Q: The target is a Nif11 domain-containing protein from Cyanophyceae, or possibly one domain of it: MTNKNAAQLFKAVQQDQVLKERLKAATDSEAFIRIATLAGYDFTIEELQTELSKMSSEELAAIVNPGVAPRLHIIPR

The starting binder is an antibody Fv: VH: EVQLVQSGAEVKKPGSSVKVSCKASGGFFDDHLISWVRQAPGQGLEWMGVIDPIYGDTNYAQKFQGRVTITADESTSTAYMELSSLRSEDTAVYYCARSRPENLAFDYWGQGTLVTVSS VL: NFMLTQPHSVSESPGKTVTISCTRSSGLIVFEYVQWYQQRPGSAPTTVIYEDDKRPSGVPDRFSGSIDSSSNSASLTISGLKTEDEADYYCQSYDSKTKSIVFGGGTKLTVL

In silico complex, binder last:
Amino acid sequence: MTNKNAAQLFKAVQQDQVLKERLKAATDSEAFIRIATLAGYDFTIEELQTELSKMSSEELAAIVNPGVAPRLHIIPR
Amino acid sequence: EVQLVQSGAEVKKPGSSVKVSCKASGGFFDDHLISWVRQAPGQGLEWMGVIDPIYGDTNYAQKFQGRVTITADESTSTAYMELSSLRSEDTAVYYCARSRPENLAFDYWGQGTLVTVSS
Amino acid sequence: NFMLTQPHSVSESPGKTVTISCTRSSGLIVFEYVQWYQQRPGSAPTTVIYEDDKRPSGVPDRFSGSIDSSSNSASLTISGLKTEDEADYYCQSYDSKTKSIVFGGGTKLTVL
Repeated sequence: MTNKNAAQLFKAVQQDQVLKERLKAATDSEAFIRIATLAGYDFTIEELQTELSKMSSEELAAIVNPGVAPRLHIIPR
Repeated sequence: EVQLVQSGAEVKKPGSSVKVSCKASGGFFDDHLISWVRQAPGQGLEWMGVIDPIYGDTNYAQKFQGRVTITADESTSTAYMELSSLRSEDTAVYYCARSRPENLAFDYWGQGTLVTVSS
Repeated sequence: NFMLTQPHSVSESPGKTVTISCTRSSGLIVFEYVQWYQQRPGSAPTTVIYEDDKRPSGVPDRFSGSIDSSSNSASLTISGLKTEDEADYYCQSYDSKTKSIVFGGGTKLTVL
């Protein structure tokens, strides 16, 4: 099985809206990596951080959305 | 205008409990959370826990789990924090603070309540 | 919980610019908002930056916030320093694993 890296993931999300929406729903970096792994990508948190640091604010907001995601539920239900 | 007014300073002995109140004015509790944050003399800010005052649901910082109880009385627009089994290390100024659930930024703070724990 | 590390103190002259850093020890800082609070001696904190880079009404535009993904840090920048800016400054973020609020250790700003 050929593993794709973090750079290839971010290229793929430009063409795969379903993958993009799943990644945007991630609650933290661990969830983000888990979704990417299920989609056939393999990278470390350090590799992810490196790729994220190359993005504009606009690009980051399209994939990482801290203001709307369920990760802001401080009161457990 | 929203204001958070806290109860007055307290002096407590080790092993006792303290209950601090935080009364809101100005249409306060709708869609907001109330946290309690303390600050020991010369030290930084430490989050203790949070309540949704409409539903009464709470979440406590692990350090205070089992010693802190946060409650709210919606009819009086008042939140309360009770800390039990007091120790000298609990000497601090205790703040209530309001936030929205979406960003968890504190937009209003009470004036603070000094609790002194001494033998 | 992760830690938010701030310098213990910074100082600068009136009219100059200062930057206060806030580095997150684990997890990626871009996944949670960073807030900044100002606390003058004897007073409760007040918000100067929320949601990384937004100012509440009444906060001067010489206060700005930013995120640096590569260093995993947030920064508060205060330009045109005034003596009234002398205060303690705290960053704050959220820990989604423990569902808890985390403050930085605080930075004492002295305006000489």

Where is the site?

A: It spans a largely helical patch, including Ser29, Phe32, Ile45, Leu48 and Gln49, and the proline-rich stretch from Val64 to Arg77. Target residues have no prefix, while H: and L: mark the binder's heavy and light chains, each numbered sequentially. Every structure and every effect on binding here is computed, not measured.

Q: H:Tyr55Trp enlarges a CDR-H2 ring that grazes Arg77. Does predicted binding drop?

A: No, it holds steady, and the starting design remains the incumbent. The variant has no reliable pose, so contacts cannot say why.

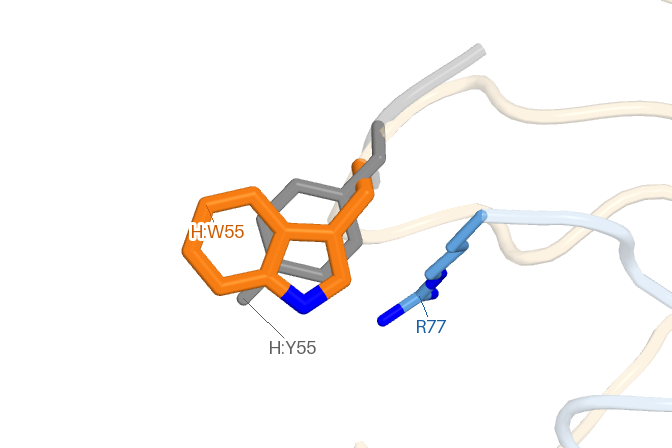
H:Tyr55Trp beside Arg77, with the old side chain gray, the new one orange and target residues blue. The close-ups each come from a single predicted structure, whose polar contacts are dashed; the text goes by what most predictions agree on, which may be fewer bonds.

Q: Consider L:Leu28Val, L:Phe31Leu and L:Ser96Thr together. In CDR-L1, the leucine rests against Ser29, Ile45, Leu48 and Gln49, and the phenylalanine against Asp28, Ser29, Phe32 and Val64. The CDR-L3 serine skims Thr27 and Asp28. Is affinity gained or lost?

A: The variant loses predicted affinity and is dropped. Its pose is uncertain, but smaller CDR-L1 side chains may cover the helical patch less well.

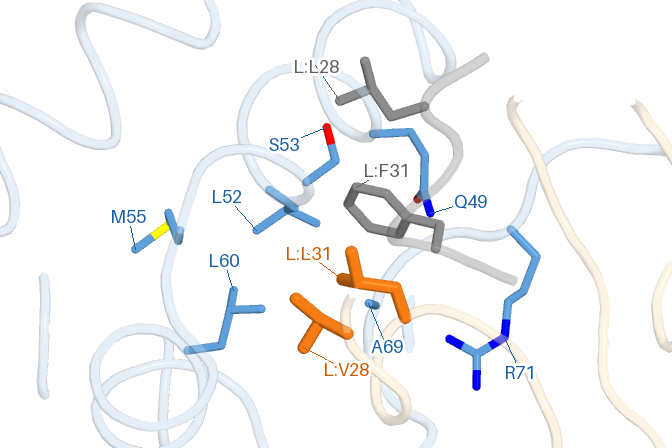
L:Phe31Leu and L:Leu28Val, with target residues including Gln49, Leu52 and Arg71.

Q: H:Asp52Trp replaces a CDR-H2 acid in light contact with Ile75 and Arg77. Does it bind more tightly or more loosely?

A: More loosely than the incumbent, by prediction. No dependable pose emerges; the bulky indole may be hard to accommodate.

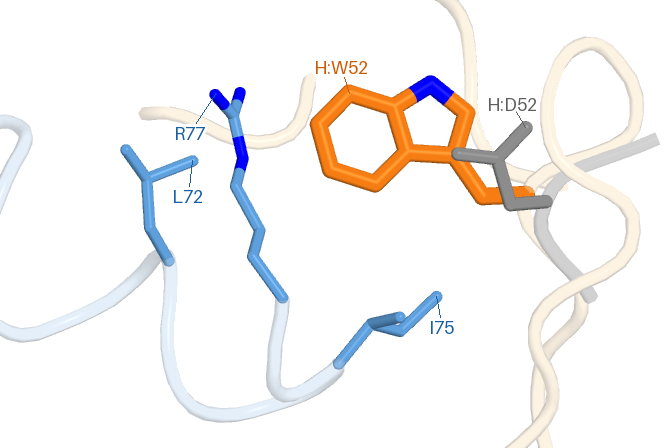
H:Asp52Trp with target Leu72, Ile75 and Arg77.

Q: L:Leu28Lys puts a charge where leucine meets Ile45 and Leu48. In which direction does it push binding?

A: Downward in the prediction, so leucine stays. The placement is unsure, but burying a charge against those hydrophobic residues is probably costly.

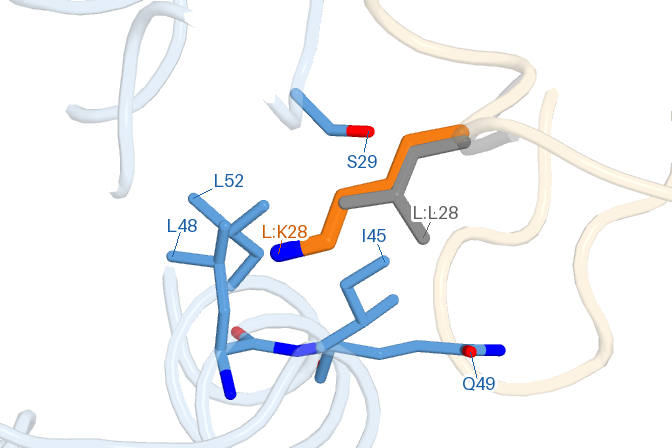
L:Leu28Lys laid onto the earlier pose, with target Ser29, Ile45, Leu48, Gln49 and Leu52.

Q: L:Ile101Thr makes a CDR-L3 contact with Ile74 smaller and more polar. Does it bind better?

A: No, expected binding stays about the same, and the incumbent stands. Without a trustworthy pose, this only hints that isoleucine is dispensable here.

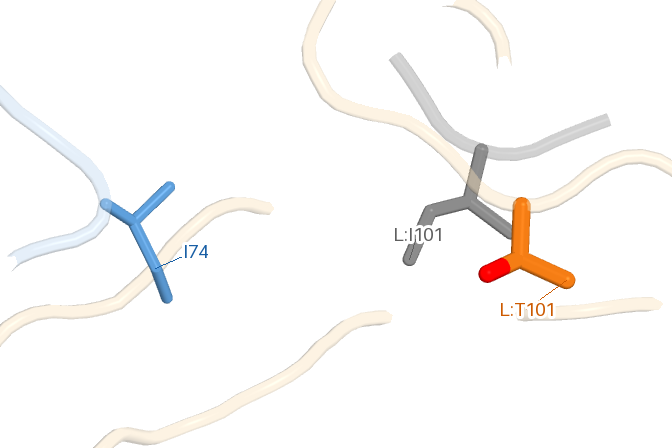
L:Ile101Thr with target Ile74.

Q: L:Glu32Ser shortens a CDR-L1 residue lying against Arg71. Is it an improvement?

A: Yes, a large predicted improvement, making it the incumbent. The serine's backbone hydrogen-bonds to that of Pro66. H:Pro101 now meets Arg71 and L:Leu28 gains a backbone hydrogen bond to Ser29, while H:Trp47 leaves Ile74 and L:Tyr33 leaves Gly67. A small, neutral side chain probably lets the backbones approach.

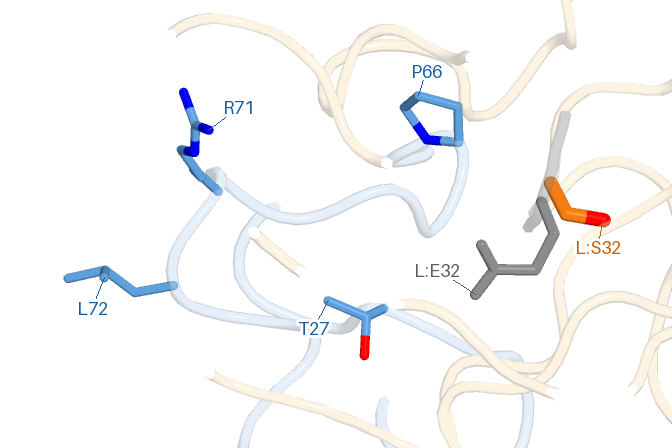
L:Glu32Ser with target Thr27, Pro66, Arg71 and Leu72.

Q: Take H:Leu33Tyr, H:Tyr55Asn, L:Leu28His and L:Phe31Arg. H:Leu33 sits against Ile74, H:Tyr55 brushes Arg71, and the light-chain pair covers the helical patch. Does binding drop?

A: Yes, predicted binding drops sharply, and the variant is discarded. It has no clear pose. Polar replacements for both CDR-L1 hydrophobes are a plausible cause, though no mutation is isolated.

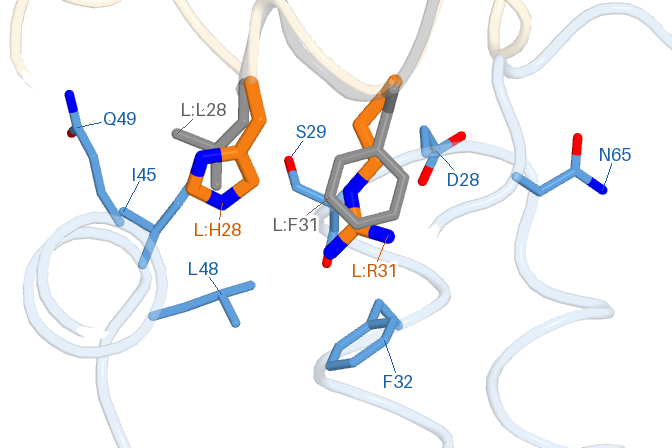
L:Phe31Arg and L:Leu28His laid onto the earlier pose, with target residues including Phe32, Ile45 and Leu48.

Q: Another variant combines H:Thr58Ser, H:Asn59Pro, L:Phe31Arg and L:Lys99Met. The heavy-chain residues graze Ile75 and Ile74 respectively, L:Phe31 contacts Phe32 and Val64, and L:Lys99 hydrogen-bonds to His73. Does it gain or lose affinity?

A: It loses a great deal of computed affinity, leaving the incumbent in place. The geometry is unresolved. L:Phe31Arg is again a suspect, but proline could also distort CDR-H2, and methionine cannot donate lysine's hydrogen bond.

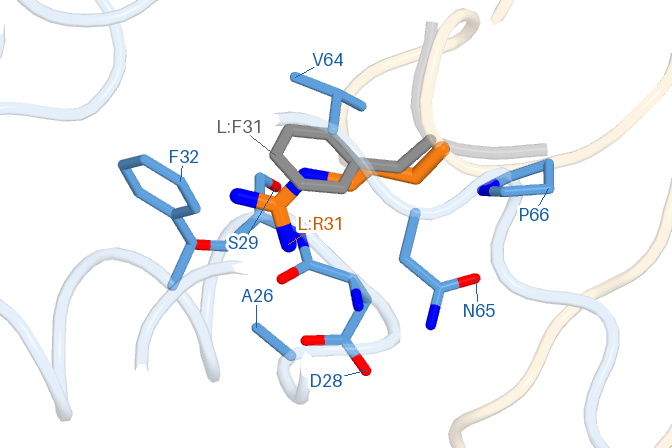
L:Phe31Arg laid onto the earlier pose, with target residues including Asp28, Phe32 and Val64.

Q: L:Tyr33Phe removes the hydroxyl from a CDR-L1 ring resting on Pro66. Is binding tighter or looser?

A: Neither; it is predicted to bind about as well, and tyrosine stays. Phenylalanine still meets Pro66, suggesting that the ring suffices, although H:Asp57 loses its packing with Ile75 and L:Lys99 with His73.

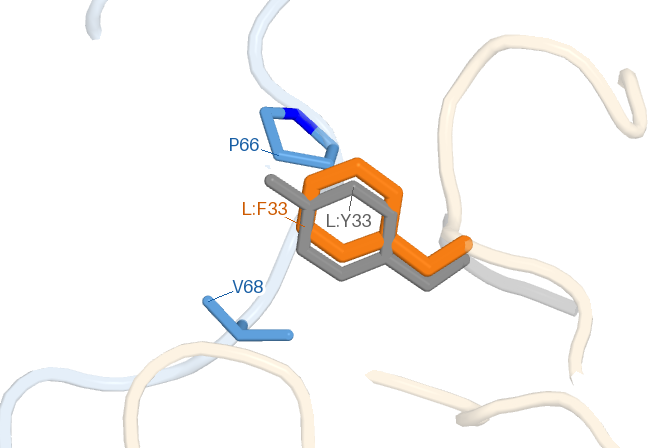
L:Tyr33Phe with target Pro66 and Val68.

Q: H:Val50Ile, H:Leu104Ile and L:Val30Ala come together. H:Val50 contacts Ile74, H:Leu104 in CDR-H3 contacts Val68, and L:Val30 skims Leu52 and Val64 through Pro66. Which way do they push binding?

A: Upward, by prediction, and all three join the incumbent. H:Ile50 keeps Ile74, while H:Ile104 and L:Ala30 touch the target only lightly. L:Ser69 gains Leu52 and L:Ser96 gains Gly67, though hydrogen bonds to Ser29 and Asp28 disappear. The interface may settle into a better fit, but the contacts single out no mutation.

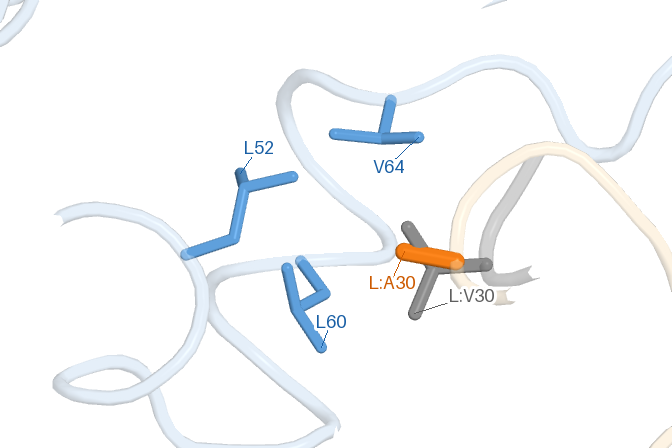
L:Val30Ala with target Leu52, Leu60 and Val64.

Q: H:Asp52Arg reverses the charge of a residue now salt-bridged to Arg71. Does it bind better?

A: No, modelled binding is far worse, so the incumbent is unchanged. The new arginine lies close to Arg71, probably turning attraction into repulsion. H:Pro101 also loses Arg71, and L:Phe31 loses a backbone hydrogen bond with Gly67.

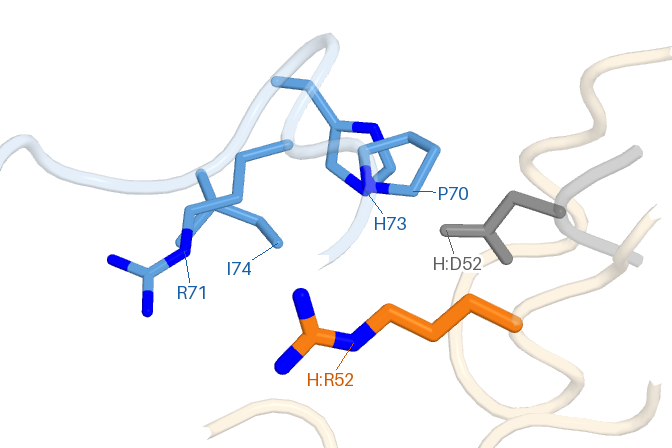
H:Asp52Arg with target Pro70, Arg71, His73 and Ile74.

Q: H:Glu102Asp shortens a CDR-H3 acid that just reaches Val68. Does it improve on the incumbent?

A: No, it is predicted to be on par and is not kept. Aspartate makes the same faint contact, so length seems to matter little here.

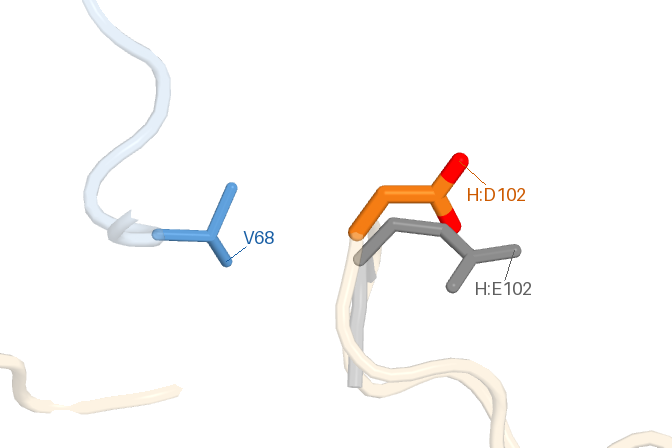
H:Glu102Asp with target Val68.

Q: L:Ala30Val restores valine where alanine brushes Leu52, Leu60 and Val64 through Pro66. Does binding drop?

A: No, computed binding holds steady, and alanine stays. Valine's contacts are also light; the L:Leu28 bond to Ser29 returns and L:Ser69 loses Leu52. This suggests that the earlier gain owes more to one or both heavy-chain isoleucines.

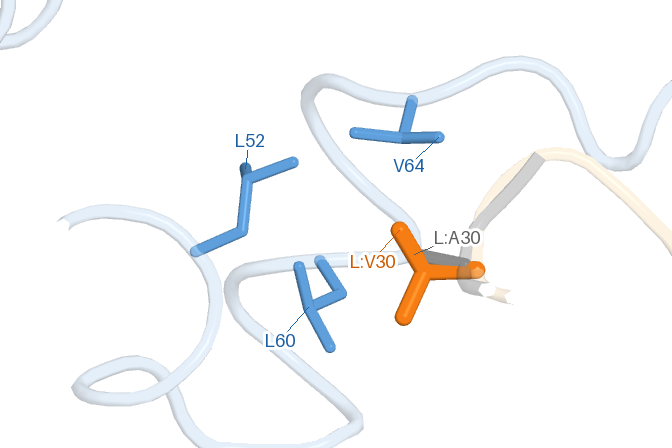
L:Ala30Val with target Leu52, Leu60 and Val64.

Q: Now take H:Asp52Arg, H:Asp57Lys, L:Asp52Asn and L:Lys99Ala. H:Asp52 pairs with Arg71, H:Asp57 hydrogen-bonds to His73, L:Asp52 in CDR-L2 has no consistent partner, and L:Lys99 lies against Arg77. Is affinity gained or lost?

A: Predicted affinity is gained, and this variant becomes the incumbent. The pose shifts: H:Arg52 and H:Lys57 both lie against Pro76, and the arginine hydrogen-bonds to its backbone. L:Ala99 grazes His73 and Ile74, while L:Asn52 still lacks a partner. H:Ile104 gains Pro70 and L:Phe31 gains Leu52, though H:Pro101 loses Arg71. The accompanying mutations apparently let arginine escape the repulsion it meets alone, so credit belongs to the combination.

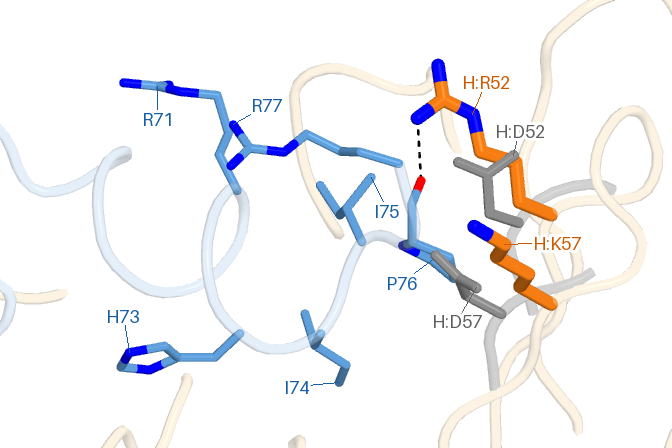
H:Asp52Arg and H:Asp57Lys, with target residues including Arg71, His73 and Pro76.

Q: What about L:Leu28Ile, L:Ser32Gly and L:Tyr94Asp? The leucine sits on the helical patch, and the serine now only brushes Pro66. The CDR-L3 tyrosine contacts Ala69, Pro70 and Ile74 and hydrogen-bonds to His73. Is binding tighter or looser?

A: Far looser, as modelled, so none is kept. L:Ile28 retains leucine's partners and adds Leu52, and L:Gly32 still brushes Pro66. L:Asp94 trades the tyrosine's contacts for a salt bridge with Arg71, while L:Phe31 loses Leu48 and Leu52. The new charge pair probably cannot repay the lost aromatic packing, though any of the mutations may contribute.

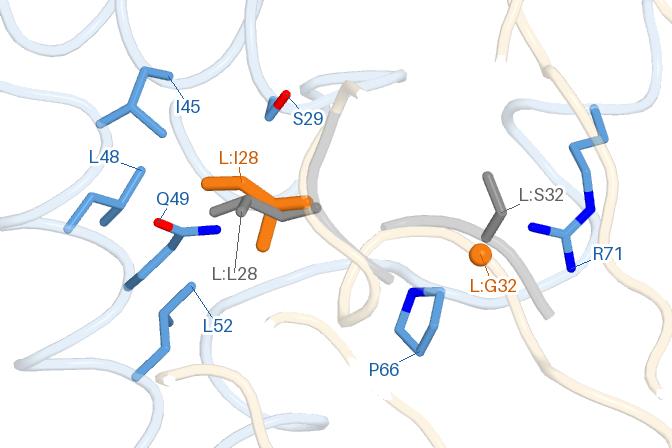
L:Leu28Ile and L:Ser32Gly, with target residues including Ile45, Leu48 and Pro66.

Q: Consider H:Leu33Ile, L:Gly27Tyr, L:Leu28Met and L:Ser32Gly. H:Leu33 in CDR-H1 rests on Ile75, L:Gly27 skims Ser29 and Ile45, L:Leu28 covers Ile45 and Leu48, and L:Ser32 grazes Pro66. Is this an improvement?

A: No, it is a large predicted step backward. H:Ile33 scarcely reaches Ile75, L:Tyr27 only skims Ser29 and Glu30, and L:Met28 exchanges Ile45 for Leu52. L:Gly32 gains a backbone hydrogen bond with Pro66, but H:Ile50 loses Ile74, L:Phe31 loses Leu52 and L:Ser70 loses its bond to Gln49. Poorer fit across both chains is the likely reason.

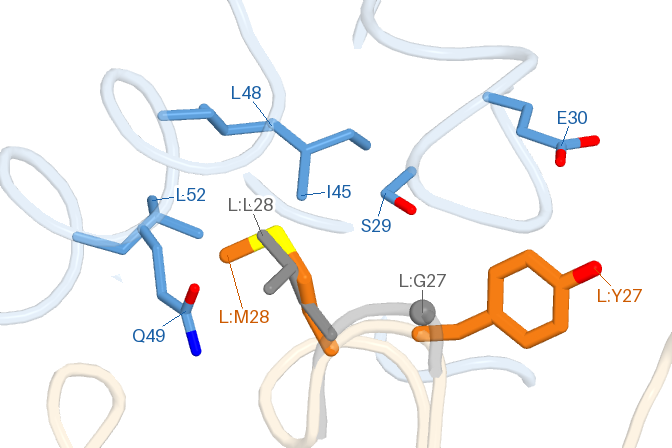
L:Leu28Met and L:Gly27Tyr, with target residues including Ser29, Glu30, Ile45 and Leu52.

Q: Which design is best overall?

A: The incumbent carrying H:Val50Ile, H:Asp52Arg, H:Asp57Lys, H:Leu104Ile, L:Val30Ala, L:Glu32Ser, L:Asp52Asn and L:Lys99Ala. It has a confidently modelled interface and is predicted to bind far better than the start. Its sequence is: VH: EVQLVQSGAEVKKPGSSVKVSCKASGGFFDDHLISWVRQAPGQGLEWMGIIRPIYGKTNYAQKFQGRVTITADESTSTAYMELSSLRSEDTAVYYCARSRPENIAFDYWGQGTLVTVSS VL: NFMLTQPHSVSESPGKTVTISCTRSSGLIAFSYVQWYQQRPGSAPTTVIYENDKRPSGVPDRFSGSIDSSSNSASLTISGLKTEDEADYYCQSYDSKTASIVFGGGTKLTVL

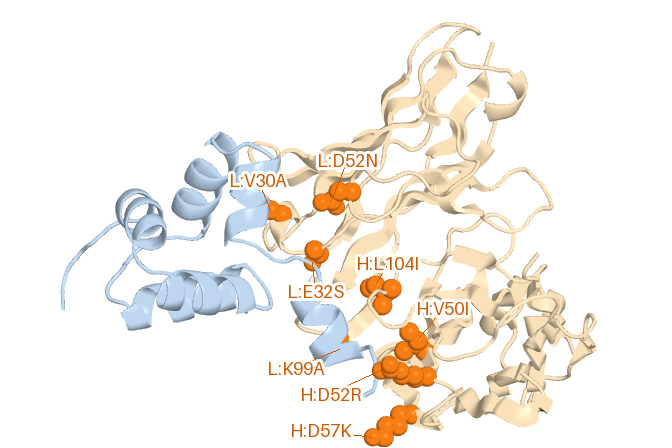
The whole final complex, with the target pale blue, the binder pale orange and side chains that differ from the start as orange spheres.

Q: What does this target want from a binder?

A: On the helical patch, the predictions favor hydrophobic L:Leu28 and aromatic L:Phe31. Polar contacts surround them: L:Ser69 and L:Ser70 with Gln49, L:Ser96 with Asp28, and L:Lys97 with Glu30. Near Pro66, they favor a small serine at L:32, the clearest single gain, and accept either tyrosine or phenylalanine at L:33.

Along Pro70 to Ile75, they favor the L:Tyr94 ring and aliphatic side chains at H:33, H:50 and H:104. Long basic residues at H:52 and H:57 suit Pro76, but the evidence covers only their combination with L:Asn52 and L:Ala99.

The predictions argue against lysine at L:28, tryptophan at H:52, and an arginine there left facing Arg71. Every variant replacing L:Leu28, L:Phe31 or L:Tyr94 also has weaker predicted binding, although most of those carry several mutations at once.